Mutating an antibody Fv against a Streptomyces DUF7574 domain-containing protein

The starting design was an antibody Fv whose two variable domains lay across neighbouring patches of a DUF7574 domain-containing protein from Streptomyces. All structures and binding effects described here were computed, and none was measured.

Target sequence: MSYDTNVYYNPGATGLTTVGEVDTDGGYGFDMLVVWQRDEDGALFWATDSGCSCPSPFDACNSPDDLTAITNVREFSSAARGWFREQYSPSMDNRDALERLIRKVQRLAKKLEAAA

Starting design: VH: QVQLTESGPGLVAPSQSLSITCTVSGFSLISFNIHWVRQPPGKGLEWLVVILATGVPYYNSALKSRLSISKDNSKSQVFLKMNSLQTDDTAMYYCARLRTREYWGQGTTLTVSS VL: DIELTQSPATLSVTPGDSVSLSCRASQSVNFGLHWYQQKSHESPRLLIKYADDLMSGIPSRFSGSGSGTDFTLSINSVETEDFGMYFCQQGYSYPWTFGGGTKLEIK

This is the structural model for those sequences.
Amino acid sequence: MSYDTNVYYNPGATGLTTVGEVDTDGGYGFDMLVVWQRDEDGALFWATDSGCSCPSPFDACNSPDDLTAITNVREFSSAARGWFREQYSPSMDNRDALERLIRKVQRLAKKLEAAA
Amino acid sequence: QVQLTESGPGLVAPSQSLSITCTVSGFSLISFNIHWVRQPPGKGLEWLVVILATGVPYYNSALKSRLSISKDNSKSQVFLKMNSLQTDDTAMYYCARLRTREYWGQGTTLTVSS
Amino acid sequence: DIELTQSPATLSVTPGDSVSLSCRASQSVNFGLHWYQQKSHESPRLLIKYADDLMSGIPSRFSGSGSGTDFTLSINSVETEDFGMYFCQQGYSYPWTFGGGTKLEIK
């Protein structure tokens, strides 16, 4: 087992799997939206984080409790698109990546509902 | 622009130690992890080690007893050491910043030969 | 450690053929499986992350599928620049691992 429980760099140690991510930063820092799925029950979570040269991505996030549960996919989609509109240098590729991630979340949420 | 550059000794005799340096630019080592990956000639990729932004390392299980990694954040340098070299340690050695955007160095060749 | 097994070891094809490359994990990595291309004398290049998310700048003839333990990289209508090595890599848990690779070569 890992002694580091950071959800972004070692999600397996926290019982999570990364579903996808979008990073709109140019490479010096990070400005990202990430979606995780909890391994035990398939529940979905998301968070955003941004920084440069100081904190690492999601350094305060060590469990699903530190993330936002996706209980309403439409609310998630709206929030994610809102986050993207606030980005300083959005690109077509990043917009396409976000839309693909939203569709993936929609499919996983539908599968989760069908299994319940 | 993000860049990683490896530098190492090139040729080393068996039983000696490898020391290679990854110098990074365009980002800070306190924010990002650095990985080392090697590739023997004509063979596949082998993940060796990561040093996390926090300084915590994780090692390849089979090589753990021979590997150590450290960094100097202020110099933007990561240091890989491997002890007890054998001829099958001959490989191209890469440092890389992986996820979400990936940046690889050009690699540095190590030849272990008597 | 999570072992990744790639098959076949070598694919010999003519440009225009469509191919599928397989990667099987020894335990579930859910979506944490990534695909790399490596051409002669080059650093590896990430093609697909999280099983099916095509990286920017990668031609749409590449696609990925699967989750859990069974993953596929598909190339529709192989072009001459596609010949080289293909590796899967799991980033679900440390230590990370690569598969042994599939060589895509001209017939």

Numbering is sequential along each chain. Binder residues are labelled VH or VL, and unlabelled residues belong to the target.

VH mainly met loops, around D4, Y9, Y28 to F30 and S53, and also reached D23. VL covered the strand from T17 to E21, formed salt bridges to E21 and the helical residues R100 and K104, and extended its CDR-L3 to Y9, N10, G12 and D39. This design served as the first working design, against which mutations were compared.

Round 1 combined VH S31D and VH Y58F. The serine had only grazed Y9 and the C52 to P57 loop, while the tyrosine had rested on D4 and hydrogen-bonded to its backbone. Predicted binding was reduced. The aspartate made hydrogen bonds with Y9 and S53, but the phenylalanine, lacking a hydroxyl, left D4, a loss that may have outweighed the gain.

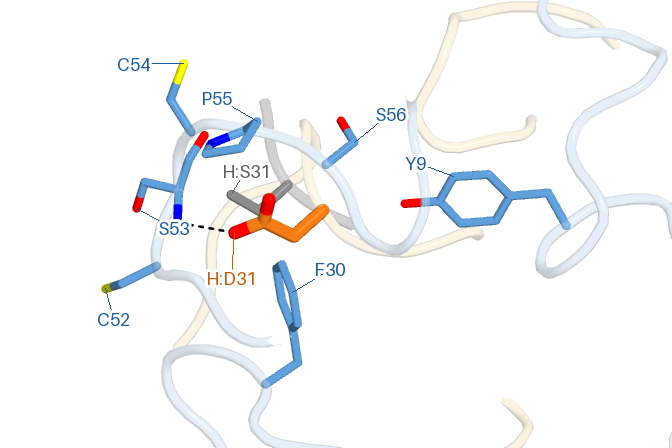
VH S31D is shown near Y9, F30 and S53, with the old side chain gray, the new one orange and target residues blue. Dashes in these pictures mark polar contacts in a single prediction; the discussion ignores those that don't recur across predictions.

Round 2 paired VH F32W, where phenylalanine lay against G29 and F30, with VL Y94S, where tyrosine touched N10 and bonded to the Y9 backbone. The modelled interaction became weaker. Tryptophan found no new partners, serine offered only a backbone hydrogen bond to N10, and several other VH contacts lapsed. Removing the ring beside N10 was one plausible cost.

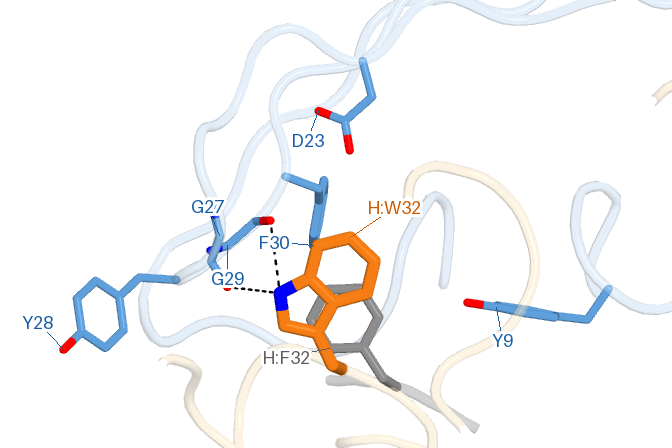
VH F32W is shown with Y28, G29 and F30.

Round 3 introduced VH T100D, VL G32L, VL Y50N and VL Y94N. The threonine had touched D23, the glycine had skimmed T17, VL Y50 had covered T18 to E21, and VL Y94 had met Y9 and N10. The set was predicted to be severely damaging. No reliable binding arrangement emerged, so the contacts could not identify a cause.

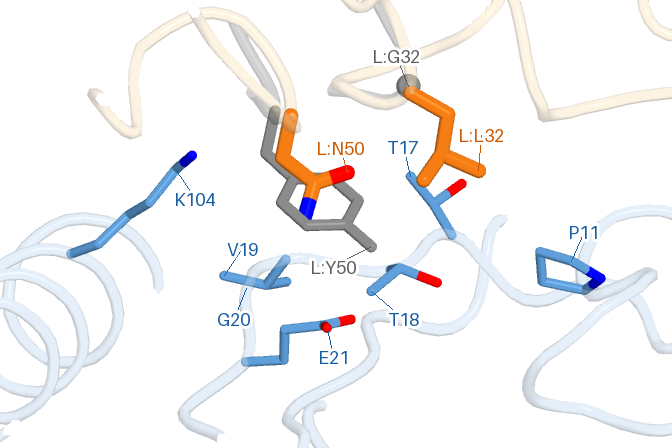
VL Y50N and VL G32L are shown along the T17 to E21 strand, with K104.

Round 4 tested VH S31V, at the light contact with the C52 to P57 loop, and VL N30R, where asparagine lay against T17. These were expected to reduce affinity sharply. The Fv again could not be placed with confidence, leaving the reason unresolved.

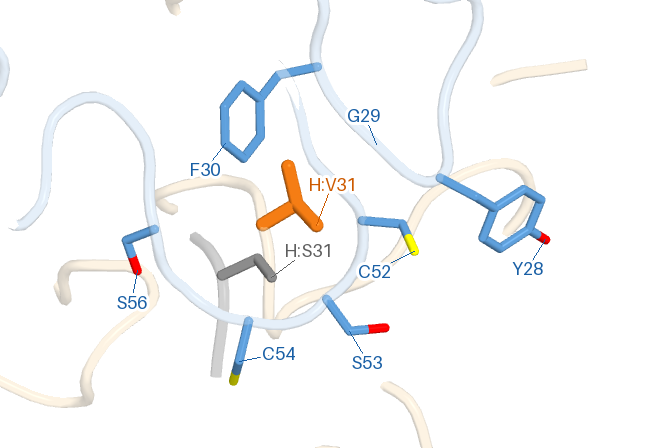
VH S31V is shown among Y28, F30, C52 and S53.

In round 5, VH N33D altered a residue resting on Y9, and VL Y94F removed the hydroxyl from the tyrosine bonded to the Y9 backbone. Predicted binding improved, and both mutations entered the working design. The aspartate added a hydrogen bond to Y9, the phenylalanine lay against Y9 and N10, and VH L52 now touched Y3 and Y9. Enclosing Y9 with nonpolar groups and a hydrogen-bond acceptor probably helped, although neither mutation was tested alone.

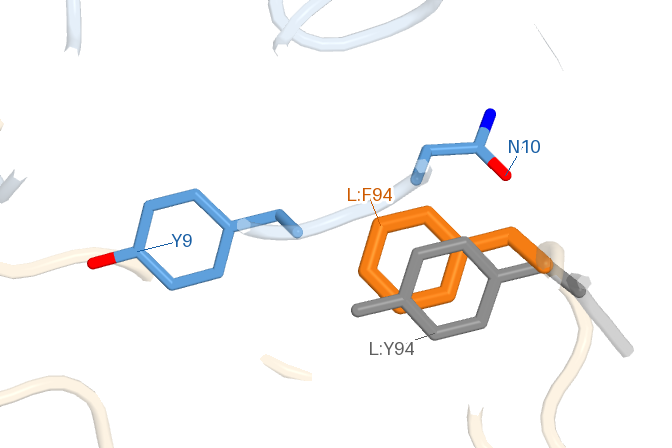
VL Y94F is shown beside Y9 and N10.

Round 6 brought VH T100Y, replacing a threonine hydrogen-bonded to D23, and VL Y50S, replacing the ring that covered T18 to E21 and bonded to E21. The pair was expected to reduce affinity. The new tyrosine made no lasting contact, and the serine kept only a backbone hydrogen bond to K104. Losses at either site could have been responsible.

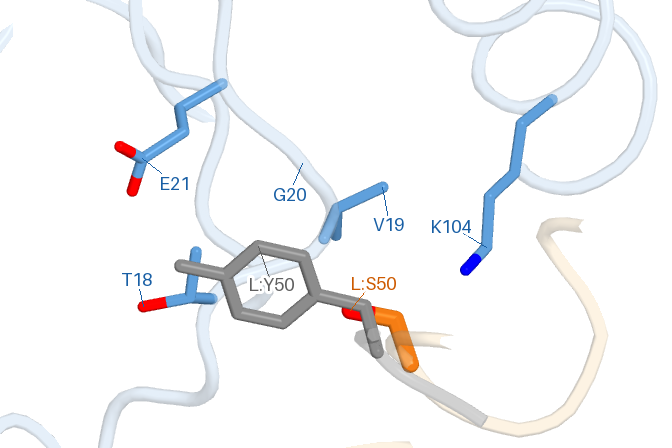
VL Y50S is shown with T18 to E21 and K104.

Round 7 joined VH S31K to VL F31L. The serine had by then bonded to the backbones of Y28 and C52, and the phenylalanine lay against helical K104 and L108. The modelled interaction grew stronger, and both were kept. Lysine lay along Y28 and G29, leucine touched V19 and L108, and VH T54 reached P55. The long aliphatic stem of lysine may have suited the aromatic Y28, though the credit could not be divided.

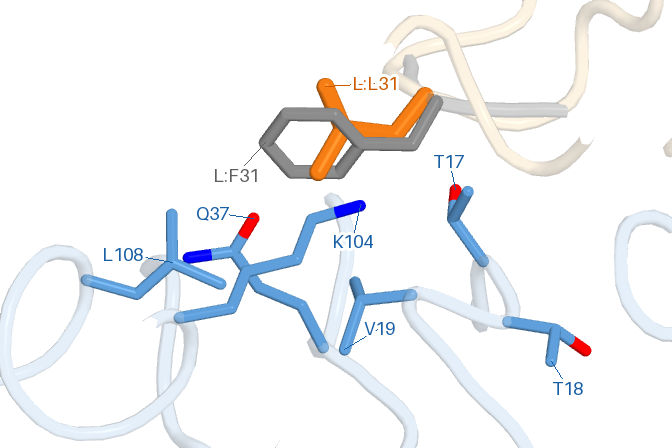
VL F31L is shown with V19, K104 and L108.

Round 8 comprised VH T100R, VL D53E, VL S93T and VL F94Y. The original residues had respectively touched D23, formed a salt bridge with R100, brushed N10, and rested on Y3, Y9 and N10. Predicted binding was greatly reduced. Arginine did pair with D23, but the Fv shifted: the R100 bridge disappeared, VL Y94 scarcely reached Y9 and N10, and VH D33 lost its bond to Y9. The new ion pair apparently could not offset this disruption.

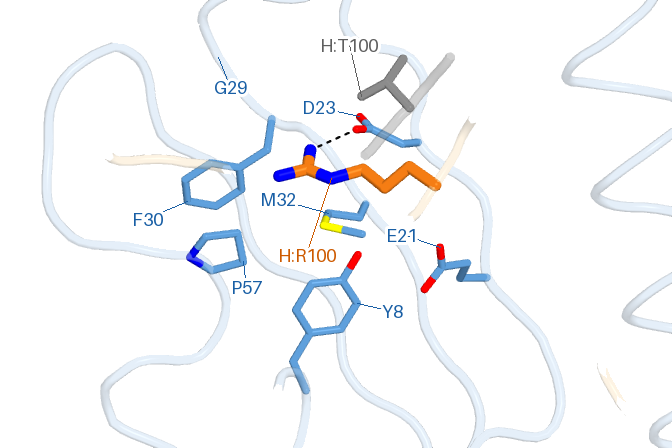
VH T100R is shown with E21, D23 and M32.

Round 9 made VL N30G, removing a side chain hydrogen-bonded to T17, and VL G91N, at a position just within reach of Y9 and P11. The combination was predicted to be advantageous and was carried forward. Neither new residue made substantial contact, although VL L31 now touched T17. The contacts did not clearly explain the gain.

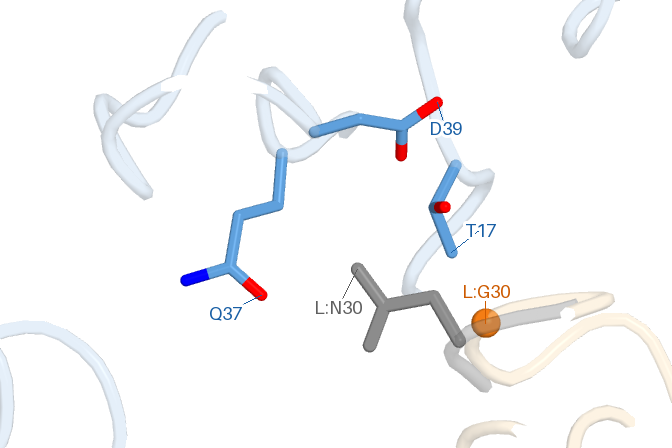
VL N30G is shown near T17, Q37 and D39.

Round 10 tried VH T100D at the threonine bonded to D23, together with the reversion VL N91G, at the faint contact with Y9 and P11. The modelled interaction became much weaker. The aspartate sat close to D23 and D25, making repulsion between carboxylates the likeliest cause, though the reversion may have contributed.

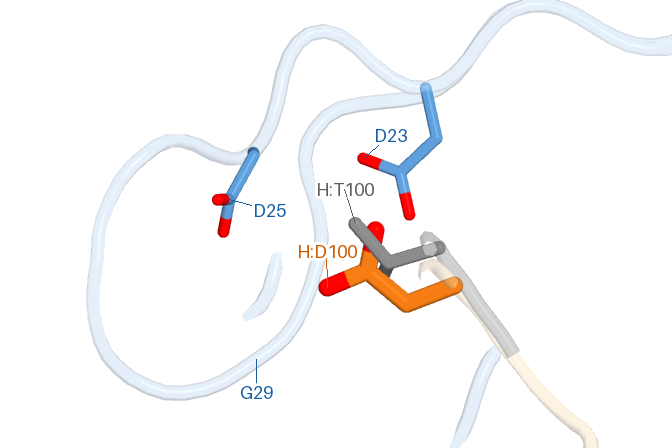
VH T100D is shown with D23, D25 and G29.

Round 11 combined VH T54R, where threonine touched Y3 and P55, with VL Y92A, where tyrosine lay on G12 and T17 and bonded to D39. Predicted binding fell. Arginine exchanged the old contacts for a salt bridge with D59, alanine retained only the main-chain bond to G12, and VH Y58 lost its bond to the D4 backbone. Leaving T17 and D39 without their partner probably mattered.

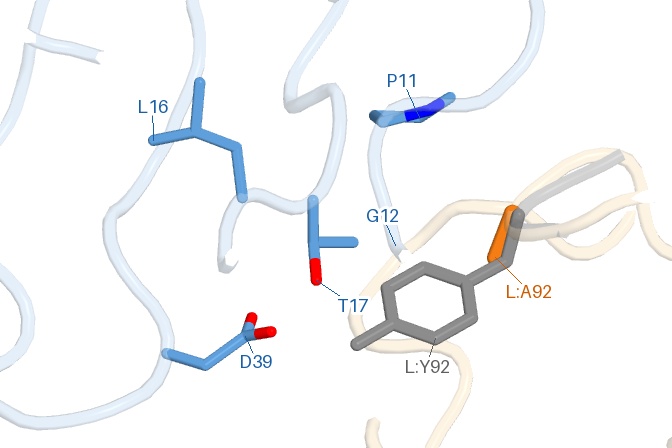
VL Y92A is shown with G12, T17 and D39.

Round 12 introduced VL L31F, VL G32N, VL Y92K and VL S93N. The leucine had touched T17 and V19, the glycine had no stable partner, the tyrosine spanned G12, T17 and D39, and the serine grazed N10. These mutations were expected to enhance affinity, and all were retained. The restored phenylalanine bridged T17 and V19 to K104 and L108, while VL N32 hydrogen-bonded to T18 and VL N93 to N10. Lysine kept the G12 contacts, bonded to T17 and formed a salt bridge with D39. The gain plausibly arose from several of these complementary pairings together.

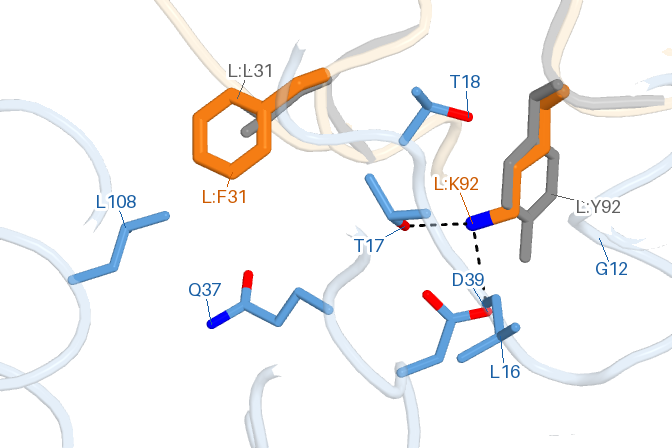
VL Y92K and VL L31F are shown with G12, T17, D39 and L108.

Round 13 tested VL G30W, VL D52K, VL S56G and VL K92R. The glycine had skimmed T17, the aspartate had paired with K104, the serine had bonded to D93, and the lysine had engaged G12, T17 and D39. Predicted binding dropped steeply. Arginine reproduced the lysine's contacts and tryptophan reached T17 and D39, but the salt bridges to K104 and R100 and the bond to D93 all vanished. Bringing positive charge to this basic helical face was probably a major cost.

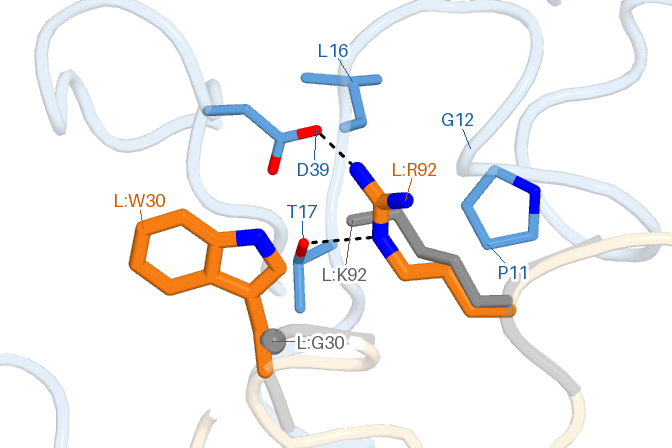
VL K92R and VL G30W are shown with G12, T17 and D39.

Round 14 comprised VH G26A, VH R99Y, VL N93G and VL F94D. The glycine had no regular contact, the arginine lay on F30 and P57, the asparagine bonded to N10, and the phenylalanine covered Y9 and N10. The set was predicted to be highly damaging. Alanine stayed out of contact, tyrosine touched P57 but not F30, and the VL mutations left little beyond a backbone bond to N10. VH Y58 also lost its bonds to D4. Uncovering the Y9 and N10 loop probably contributed.

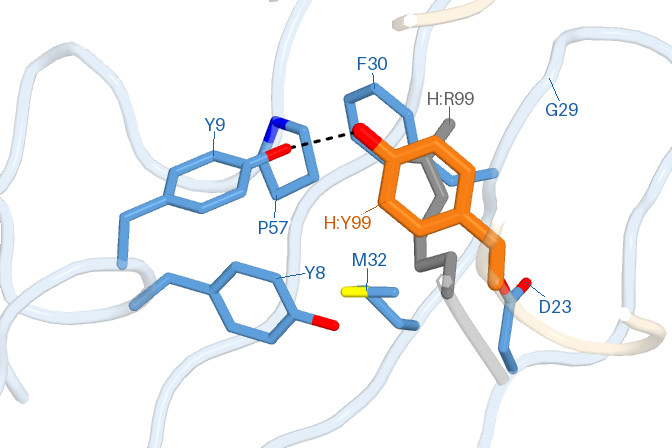
VH R99Y is shown with F30, M32 and P57.

Round 15 paired VH T54V, at the contact with Y3 and P55, with VL Y50N, at the ring spanning T18 to E21. Predicted binding was essentially unchanged, and the working design stayed as it was. The similarly shaped valine preserved the threonine's contacts. Asparagine kept V19, G20 and the backbone bond to K104 but gave up T18 and E21, suggesting that the ring was dispensable in this setting.

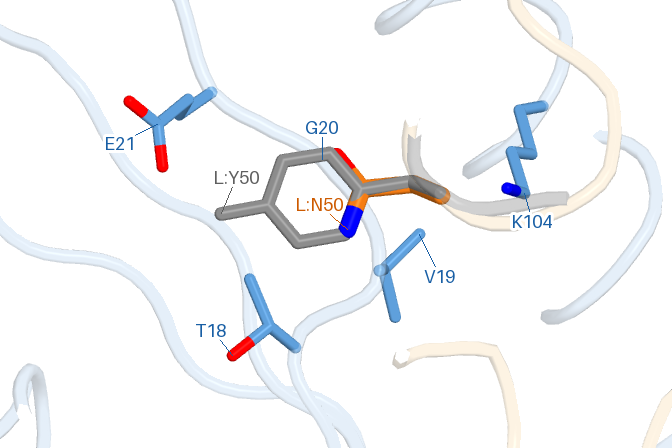
VL Y50N is shown with T18 to E21 and K104.

The best design overall was that of round 12, with a confidently modelled interface and predicted binding greatly improved over the start. It carried VH S31K and N33D, and VL N30G, G32N, G91N, Y92K, S93N and Y94F.

Final design: VH: QVQLTESGPGLVAPSQSLSITCTVSGFSLIKFDIHWVRQPPGKGLEWLVVILATGVPYYNSALKSRLSISKDNSKSQVFLKMNSLQTDDTAMYYCARLRTREYWGQGTTLTVSS VL: DIELTQSPATLSVTPGDSVSLSCRASQSVGFNLHWYQQKSHESPRLLIKYADDLMSGIPSRFSGSGSGTDFTLSINSVETEDFGMYFCQQNKNFPWTFGGGTKLEIK

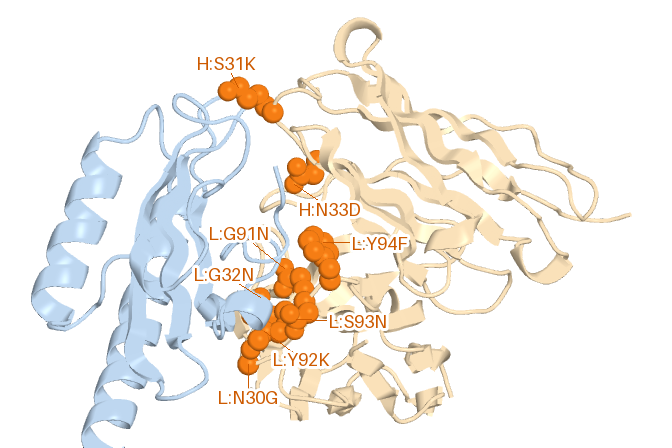
The whole final complex is shown with the target pale blue, the binder pale orange and side chains that differ from the start as orange spheres.

Because mutations always came in groups, preferences at single positions remained inferences. Around Y9 and N10, the predictions favored an acceptor at VH D33, a nonpolar ring at VL F94 and an amide at VL N93. Along the strand, they favored a hydrogen-bonding residue at VL N32, a phenylalanine or leucine at VL 31 and a small residue at VL 30, with a long basic side chain at VL 92 reaching D39. The helical R100 and K104 were best met by VL D53 and D52, and D93 by the hydroxyl of VL S56. In VH, the favored design used K31 against Y28, R99 against F30 and P57, the hydroxyl of Y58 toward D4, and the small, neutral T100 beside D23.

The predictions left some latitude at VH 54 and VL 50, where valine and asparagine were tolerated together. They argued against negative charge beside D23 and D25, positive charge facing K104, small polar residues at VL 94, and new salt bridges gained at the expense of established contacts.